Designing a nanobody against a thioesterase

The target is a thioesterase from Ignavibacteriota, possibly a single domain of it.

Target sequence: MINKEEKLITYSESIIVNTYDIDAAGHVNNIVNIRWIENLRNGIFDSIYPVQKMLENKLYPVVVSTEAKYKKQIKLNDKPVGIIELSGFHHGIYTFNITVKVENHIVFTAVQKCVVINLTENKMIAKYIKDYIY

Starting nanobody, numbered sequentially along the chain: QVQLVESGGGLVQAGGSLRLSCAASGSTFGINLMGWYRQAPGKERELVAAISRSGGFIYYADSVKGRFTISRDNAKNTVYLQMNSLKPEDTAVYYCAAVDTSTAQEYWGQGTQVTVSS

Here is the predicted structure of the unmutated complex.
């Protein structure tokens, strides 16, 4: 039996394409999307447990895997919107689904897995972050 | 691989100031959190200060708040620790550390001695 769905946690933001994001071919360099994911991840953590508060407790989120799909090239004048969703949590691993759209067309998707580490002990935190800090 | 090189340590009288620098080189794309740990003789290593790549997330240990300032120059891949109003209790080896948040790999410098005489 499939359990009841957890409350959906999402975050979205408009993305600014900068001139330094553009490669010699006139398109956004694929590596730039990884930086956009970082910004989205920091934003969604405001709804989970803010990164600044994690850091005050000597905790910090790190990526353990990213699976990215580059669907369409992104150009300087595009106005991308990034969307990130917490799709799961299991044994300390947060799974995020990321979508970037331009004019409502999907141009990039990713699945990223993250853990929270203890900066003093160099250890992953296995509990959901809210349960660990209380 | 990432290499971290500290500089700026030394001997200073209580109440004085020092500025530590840590330059990162090599494959630095994934480096995000950088900071400083310290270890005094007979004590456990402690996190002193840390700063995210964007500069938007900053940590200070309670013992150094108001006296130490961490900053970062991403164009130079360098983090700085400005240490003011130094106390004998600040005497330690200071280690630069960096976390590649895309692989969870940590990197450490070899350490620089800070000695504060009374």
């Amino acid at each position: 039996m499939i359990n009841k769905e957890e409350k959906l946690i999402t975050y979205s933001e408009s993305i600014i394409v900068n001139t330094y994001d553009i490669d010699a071919a006139g398109h956004v360099n694929n590596i730039v999307n990884i930086r956009w994911i970082e910004n989205l991840r920091n934003g969604i953590f405001d709804s989970i447990y803010p990164v600044q508060k994690m850091l005050e407790n000597k905790l910090y989120p790190v990526v353990v895997s990213t699976e990215a799909k580059y669907k369409k090239q992104i150009k300087l004048n595009d106005k991308p919107v990034g969307i990130i969703e917490l799709s799961g949590f299991h044994h300390g691993i947060y799974t995020f689904n990321i979508t970037v759209k331009v004019e409502n067309h999907i141009v990039f998707t990713a699945v990223q897995k993250c853990v929270v580490i203890n900066l003093t002990e160099n250890k992953m935190i296995a509990k959901y972050i809210k349960d660990y800090i209380y | 691989q990432v290499q971290l090189v500290e500089s700026g340590g030394g001997l200073v009288q209580a109440g004085g100031s020092l500025r530590l620098s840590c330059a990162a080189s090599g494959s630095t794309f994934g480096i995000n959190l950088m900071g400083w740990y310290r270890q005094a003789p007979g004590k456990e290593r402690e996190l002193v200060a840390a700063i995210s790549r964007s500069g938007g997330f900053i940590y200070y240990a309670d013992s150094v708040k108001g006296r130490f300032t961490i900053s970062r120059d991403n164009a130079k891949n360098t983090v700085y620790l400005q240490m003011n109003s130094l106390k004998p209790e600040d005497t330690a080896v200071y280690y630069c550390a960096a976390v590649d948040t895309s692989t969870a790999q940590e990197y450490w410098g070899q350490g620089t001695q800070v000695t504060v005489s009374s």

Every structure and outcome here is a model's prediction, and none comes from an experiment.

Q: In trial 1, is F29S in CDR1, together with E106Q in CDR3, a predicted upgrade over the starting design?

A: No, it's a large predicted downgrade. The binder's Phe29 rests against the target's helical Ile31 and Arg35, with a backbone hydrogen bond to Arg35, while the binder's Glu106 hydrogen-bonds to the target's Asn122. The variant cannot be placed reliably. Losing the aromatic ring is a plausible cause, but the swaps come together, so neither takes the blame alone. The start remains the working design.

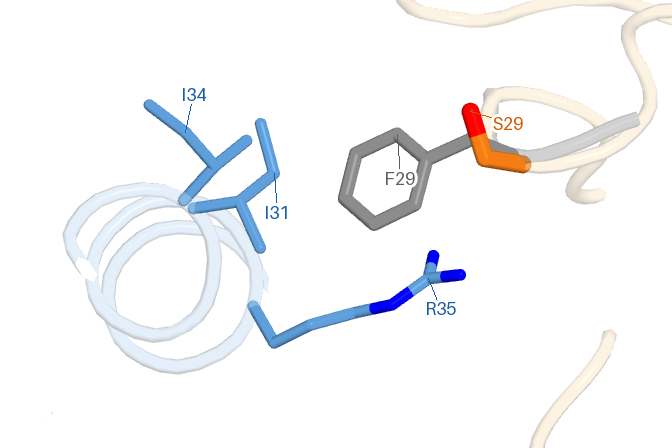
F29S beside the target's Ile31, Ile34 and Arg35, with the variant laid onto the earlier pose, the old side chain gray, the new one orange and target residues blue. These views use one predicted model apiece and draw its polar contacts as dashes; only those that persist from model to model count as bonds in the text.

Q: Trial 2 makes L33F in CDR1. True or false: the variant and the working design are predicted to bind about equally?

A: False; the variant is predicted to bind far worse. The binder's Leu33 nestles among the target's Leu55, Tyr60 and Leu119. Phenylalanine is also hydrophobic, yet no dependable binding position emerges, which suggests that shape matters in this patch. Leu33 stays.

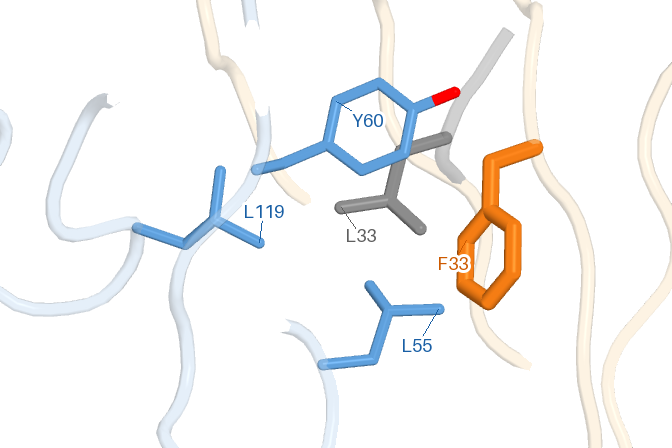
L33F with the target's Leu55, Tyr60 and Leu119.

Q: How would you characterise the impact of trial 3's CDR1 swap, N32D, on the modelled bound state?

A: The modelled bound state is stabilised. The binder's Asn32 hydrogen-bonds to the target's Glu38 and Tyr60. Aspartate gives up the Glu38 bond and puts a like charge near that residue, but it keeps the Tyr60 bond and now also lies against the tyrosine. A closer fit there may outweigh the repulsion, though the contacts do not fully explain the gain. N32D joins the working design.

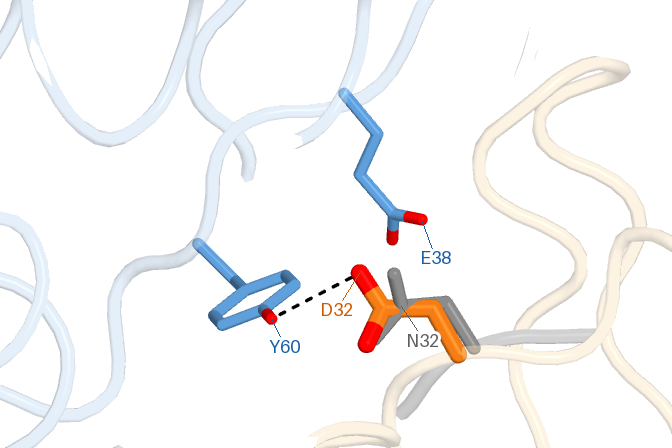
N32D with the target's Glu38 and Tyr60.

Q: Trial 4 pairs D32P with L33I in CDR1. Does this variant lose predicted affinity for the target?

A: Yes, a great deal of predicted affinity is lost, and the complex has no trustworthy arrangement. Proline cannot make Asp32's side-chain hydrogen bond to the target's Tyr60, and it constrains the loop. Isoleucine branches closer to the backbone than leucine, which may spoil the fit among the target's Leu55, Tyr60 and Leu119. Either could be responsible, and both are dropped.

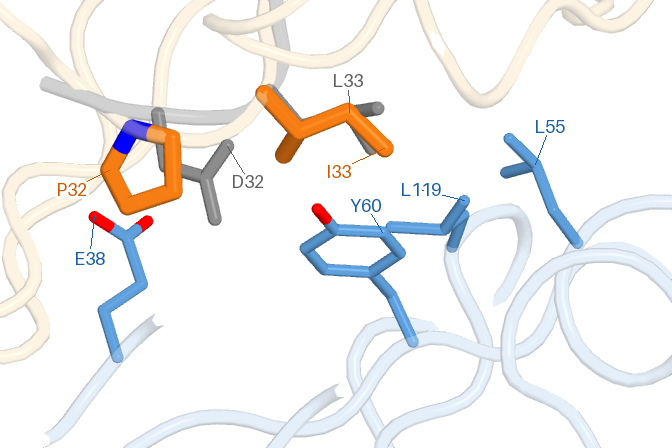
D32P and L33I, laid onto the earlier pose, with the target's Glu38, Leu55, Tyr60 and Leu119.

Q: In trial 5, does F29Y together with E106Q reduce the binder's predicted affinity?

A: Yes, it sharply reduces predicted affinity. In the working design, Phe29 touches the target's Ile31, Ile34 and Arg35, whereas Tyr29 finds no lasting contact. Glu106 leans on and hydrogen-bonds to the target's Asn122, whereas Gln106 only grazes Leu119 and Asn122. The tyrosine's hydroxyl may not suit the isoleucine surface, but E106Q accompanies both Phe29 swaps, so their effects cannot be separated. The working design is unchanged.

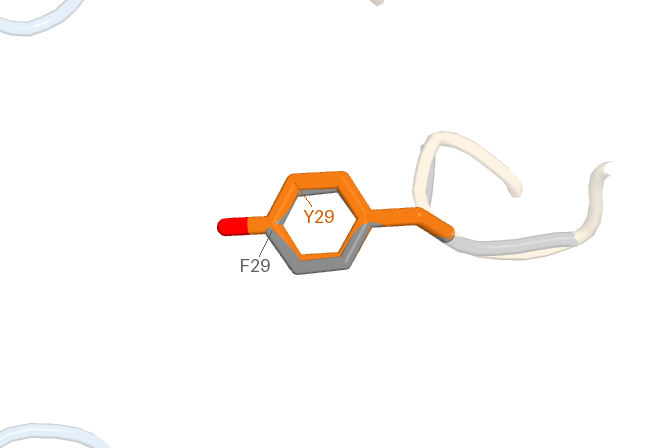
F29Y, with the old binder laid onto the new pose and no target residue near enough to draw.

Q: In trial 6, is there any predicted binding benefit from D32L in CDR1 with F57W in CDR2?

A: None. The pair is a major predicted liability and leaves the binder's placement uncertain. Leucine lacks the polar group that Asp32 offers the target's Tyr60. The binder's Phe57 lies against the target's helical Asn42, Val51 and Gln52, where a larger tryptophan may not fit. The trial cannot say which matters more, and neither swap is kept.

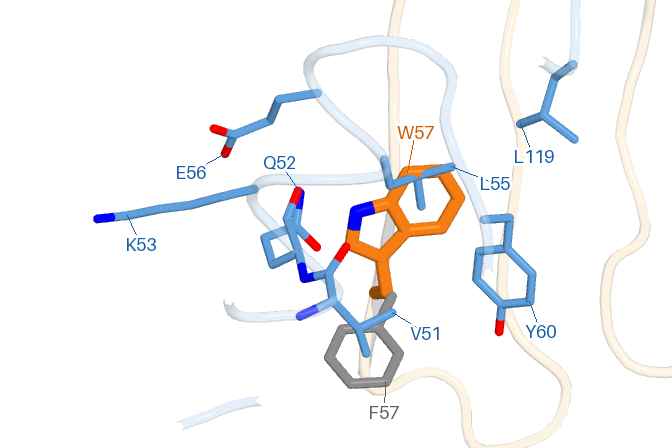
F57W, laid onto the earlier pose, with target residues including Val51, Gln52, Leu55 and Tyr60.

Q: In trial 7, is Y59N in CDR2 a predicted upgrade over the working design?

A: No, it's a steep predicted downgrade. The binder's Tyr59 spreads across the target's Leu55 and Glu56, in a helix, and Lys58, in a loop. Asparagine reaches only Leu55. A broad ring can cover the carbon-rich stems of charged side chains, and losing that coverage probably explains the drop. Tyr59 stays.

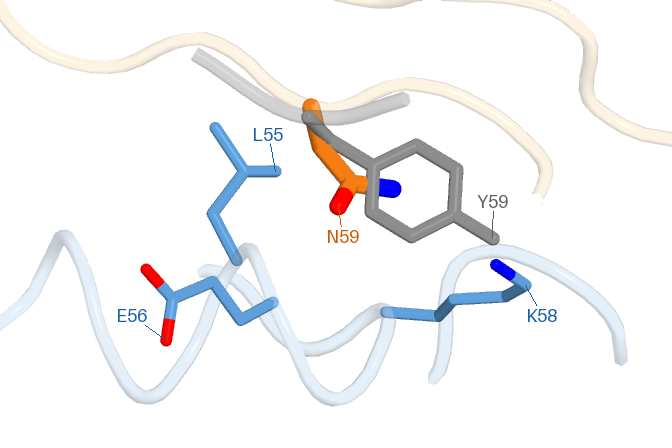
Y59N with the target's Leu55, Glu56 and Lys58.

Q: Trial 8 combines S52I in CDR2 with S102F in CDR3. True or false: predicted binding is about equal to the working design's?

A: False; the variant is predicted to bind much worse. The binder's Ser52 only brushes the target's Tyr60, and Ser102 only brushes its Val63. Bigger hydrophobic side chains might seem a way to build on those contacts, but the model no longer settles on a binding position. Crowding at either site is possible. Both serines remain.

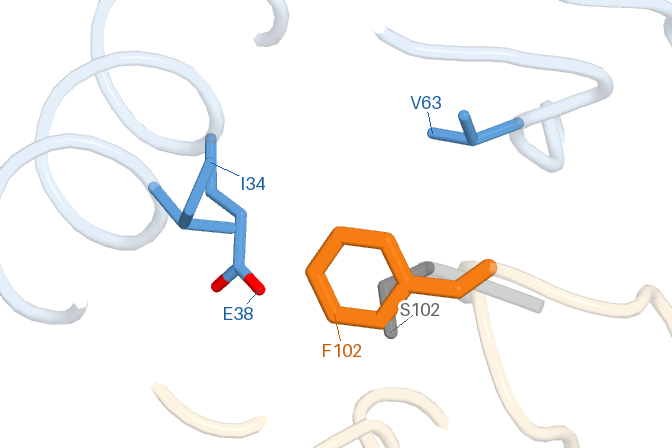
S102F with the target's Ile34, Glu38 and Val63.

Q: How would you characterise the impact of trial 9's CDR2 swap, R53I, on the modelled bound state?

A: The modelled bound state is strongly destabilised. The binder's Arg53 forms a salt bridge with the target's Glu38 and lies along its Arg35, despite their like charges. Isoleucine holds no persistent contact. The binder's Phe29 also loses its contact with Ile34 and its backbone bond to Arg35, suggesting that Arg53 helps seat CDR1 on this helix. The swap is discarded.

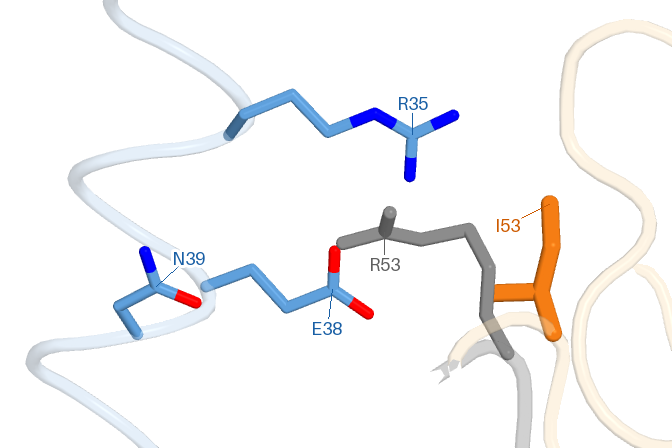
R53I with the target's Arg35, Glu38 and Asn39.

Q: Trial 10 makes S52R in CDR2. Does this variant lose predicted affinity for the target?

A: Yes, the predicted loss is large. Where serine lightly touches the target's Tyr60, arginine leaves the complex without a credible pose. This swap is made alone, and together with trial 8 it suggests that position 52 has little room for a bigger side chain, charged or hydrophobic. Ser52 stays.

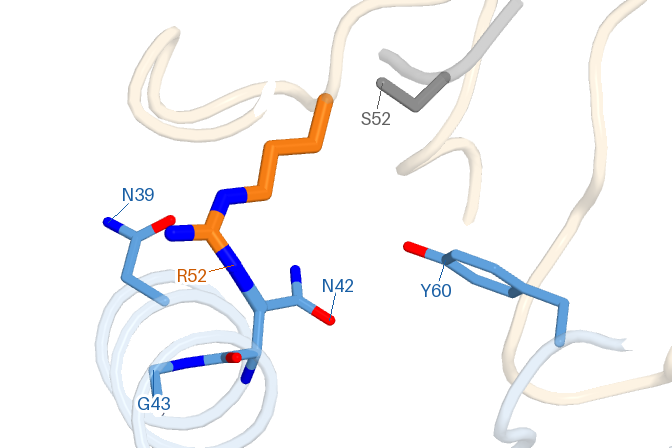
S52R with the target's Asn39, Asn42, Gly43 and Tyr60.

Q: In trial 11, does L33M in CDR1 reduce the binder's predicted affinity?

A: Yes, it greatly reduces predicted affinity, and the binder's position becomes unreliable. Methionine is close to leucine in size but unbranched and more flexible. With phenylalanine also faring poorly, and isoleucine doing so in a pair, the likely lesson is that the target's Leu55, Tyr60 and Leu119 suit leucine's particular shape. Leu33 is retained.

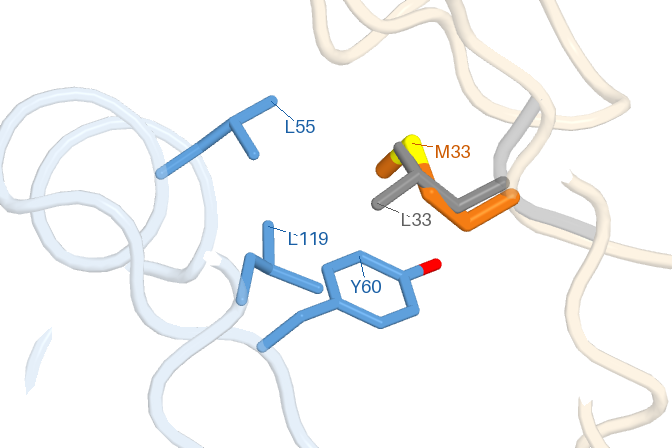
L33M with the target's Leu55, Tyr60 and Leu119.

Q: In trial 12, is there any predicted binding benefit from S102N with E106M, both in CDR3?

A: Yes, a predicted benefit. The binder's Asn102 skims the target's Ile34 as well as the Val63 that serine touched. Met106 gives up glutamate's hydrogen bond to the target's Asn122 and only just reaches that residue. These faint contacts do not explain the gain, and neither swap can be credited alone, although the Asn122 bond appears dispensable. Both enter the working design.

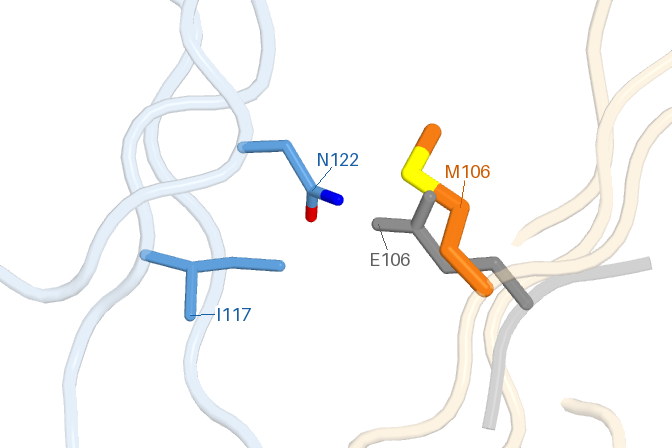
E106M with the target's Ile117 and Asn122.

Q: In trial 13, is R53W in CDR2 with N102Y in CDR3 a predicted upgrade over the working design?

A: No, it's a predicted downgrade. The binder's Trp53 still rests on the target's Arg35 but cannot form the Glu38 salt bridge. Tyr102 sits against the target's Ile34 and Met106 moves onto Asn122, while the binder's Thr101 stops packing against Tyr60 and Val62. The missing salt bridge is a reasonable suspect, but the tyrosine may contribute too. Neither swap is kept.

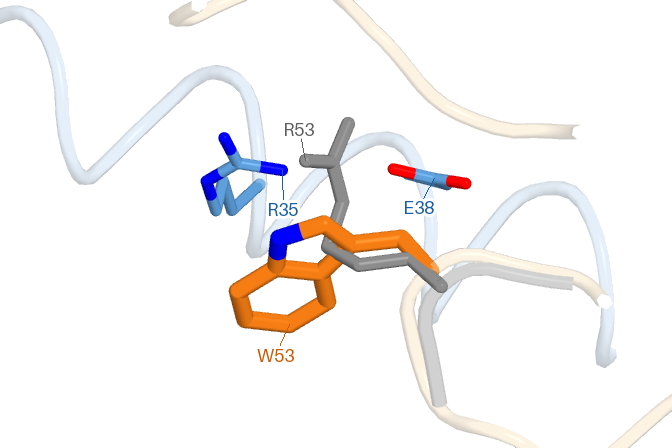
R53W with the target's Arg35 and Glu38.

Q: Trial 14 makes R53N. True or false: the variant and the working design are predicted to bind about equally?

A: False; the variant is predicted to bind worse. Short, neutral asparagine keeps no regular contact with the target, and the binder's Phe29 loses its hold on Ile34 and Arg35, backbone bond included. New contacts from the binder's Val99 to the target's Ile117, and from Met106 to Asn122, apparently do not compensate. Arg53 stays.

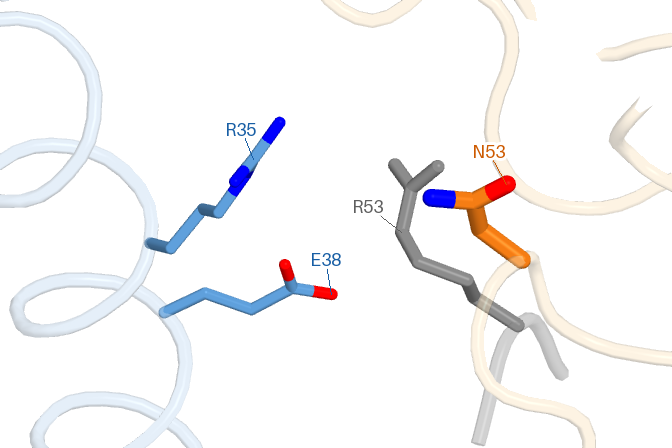
R53N with the target's Arg35 and Glu38.

Q: How would you characterise the impact of trial 15's swap, R53Q, on the modelled bound state?

A: The modelled bound state is destabilised. Glutamine is longer than asparagine but also fails to engage the target consistently. The binder's Met106 gains contact with the target's Asn122, but Phe29 loses Ile34 and its backbone bond to Arg35, and Thr101 slips off Tyr60. Polarity without arginine's charge and reach seems insufficient, and the swap is dropped.

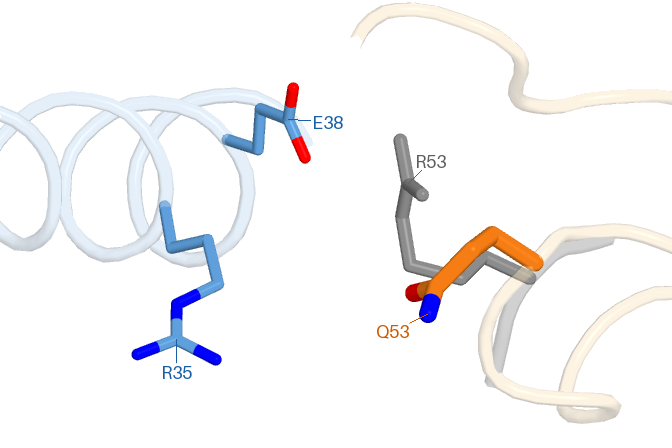
R53Q with the target's Arg35 and Glu38.

Q: Trial 16 makes R53H. Does this variant lose predicted affinity for the target?

A: Yes, predicted affinity is lost. The binder's His53 lies against the target's Arg35 and hydrogen-bonds to it without arginine's charge repulsion, but it makes no salt bridge to Glu38. The binder's Phe29 also stops packing against Arg35, and Thr101 against Tyr60. Every replacement at position 53 loses the salt bridge, making that the likeliest shared cause. Arg53 remains.

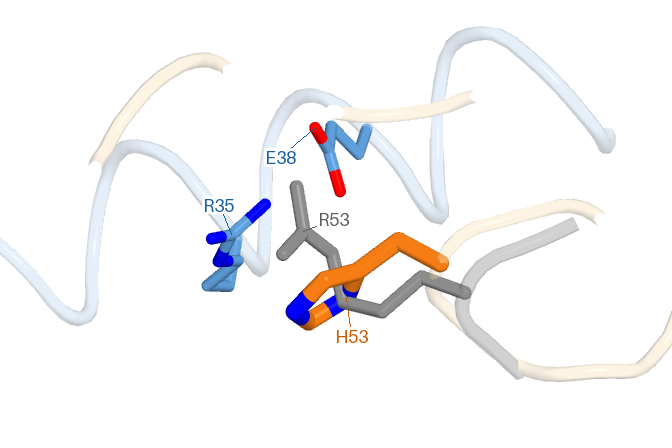
R53H with the target's Arg35 and Glu38.

Q: In trial 17, does D32W in CDR1 together with A104M in CDR3 reduce the binder's predicted affinity?

A: Yes, it severely reduces predicted affinity, and no convincing complex forms. The binder's Asp32 fits against and hydrogen-bonds to the target's Tyr60, while Ala104 sits on Val62 in a target strand. Both swaps add bulk at existing contacts, so either might push the partners apart. Both are discarded.

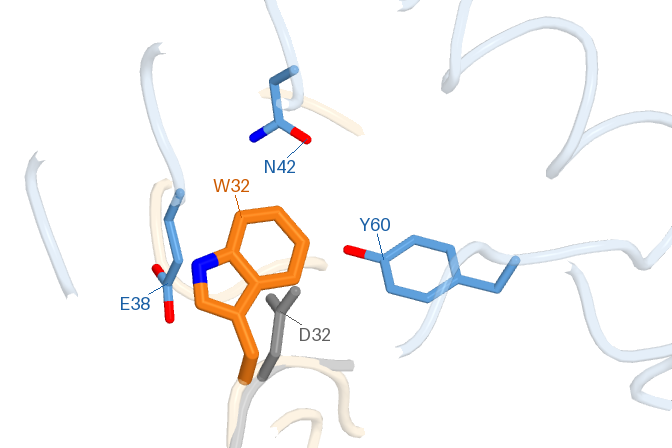
D32W, laid onto the earlier pose, with the target's Glu38, Asn42 and Tyr60.

The best design overall comes from trial 12 and carries N32D, S102N and E106M. It is predicted to bind far better than the start, with moderate confidence in the modelled interface.

Final sequence: QVQLVESGGGLVQAGGSLRLSCAASGSTFGIDLMGWYRQAPGKERELVAAISRSGGFIYYADSVKGRFTISRDNAKNTVYLQMNSLKPEDTAVYYCAAVDTNTAQMYWGQGTQVTVSS

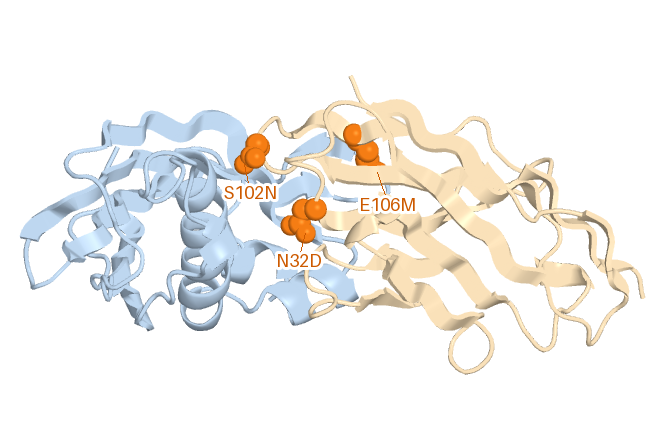
The final complex, with the target pale blue, the binder pale orange and side chains that differ from the start as orange spheres.

For this target, the predictions favor a binder with arginine at 53 to pair with the target's Glu38, leucine at 33 among Leu55, Tyr60 and Leu119, and tyrosine at 59 across Leu55, Glu56 and Lys58. They also favor aspartate at 32 against the target's Tyr60 and a small serine at 52. Each preference rests on at least one swap made alone.

Paired swaps give weaker support for keeping the binder's Phe29 on the target's Ile31, Ile34 and Arg35, Phe57 on Asn42, Val51 and Gln52, and Ala104 on Val62. Asn102 and Met106 are favored as a pair. Other binder contacts are never varied: Tyr37 and Leu47 meet the target's Leu119, Ile58 makes a backbone hydrogen bond to Gln52, and Thr101 bonds backbone to backbone with Val63.

The predictions argue against removing the charge at 53, reshaping Leu33, shrinking Tyr59 or enlarging Ser52. More tentatively, they also disfavor proline or bulky hydrophobic side chains at 32 and aromatic rings at 102.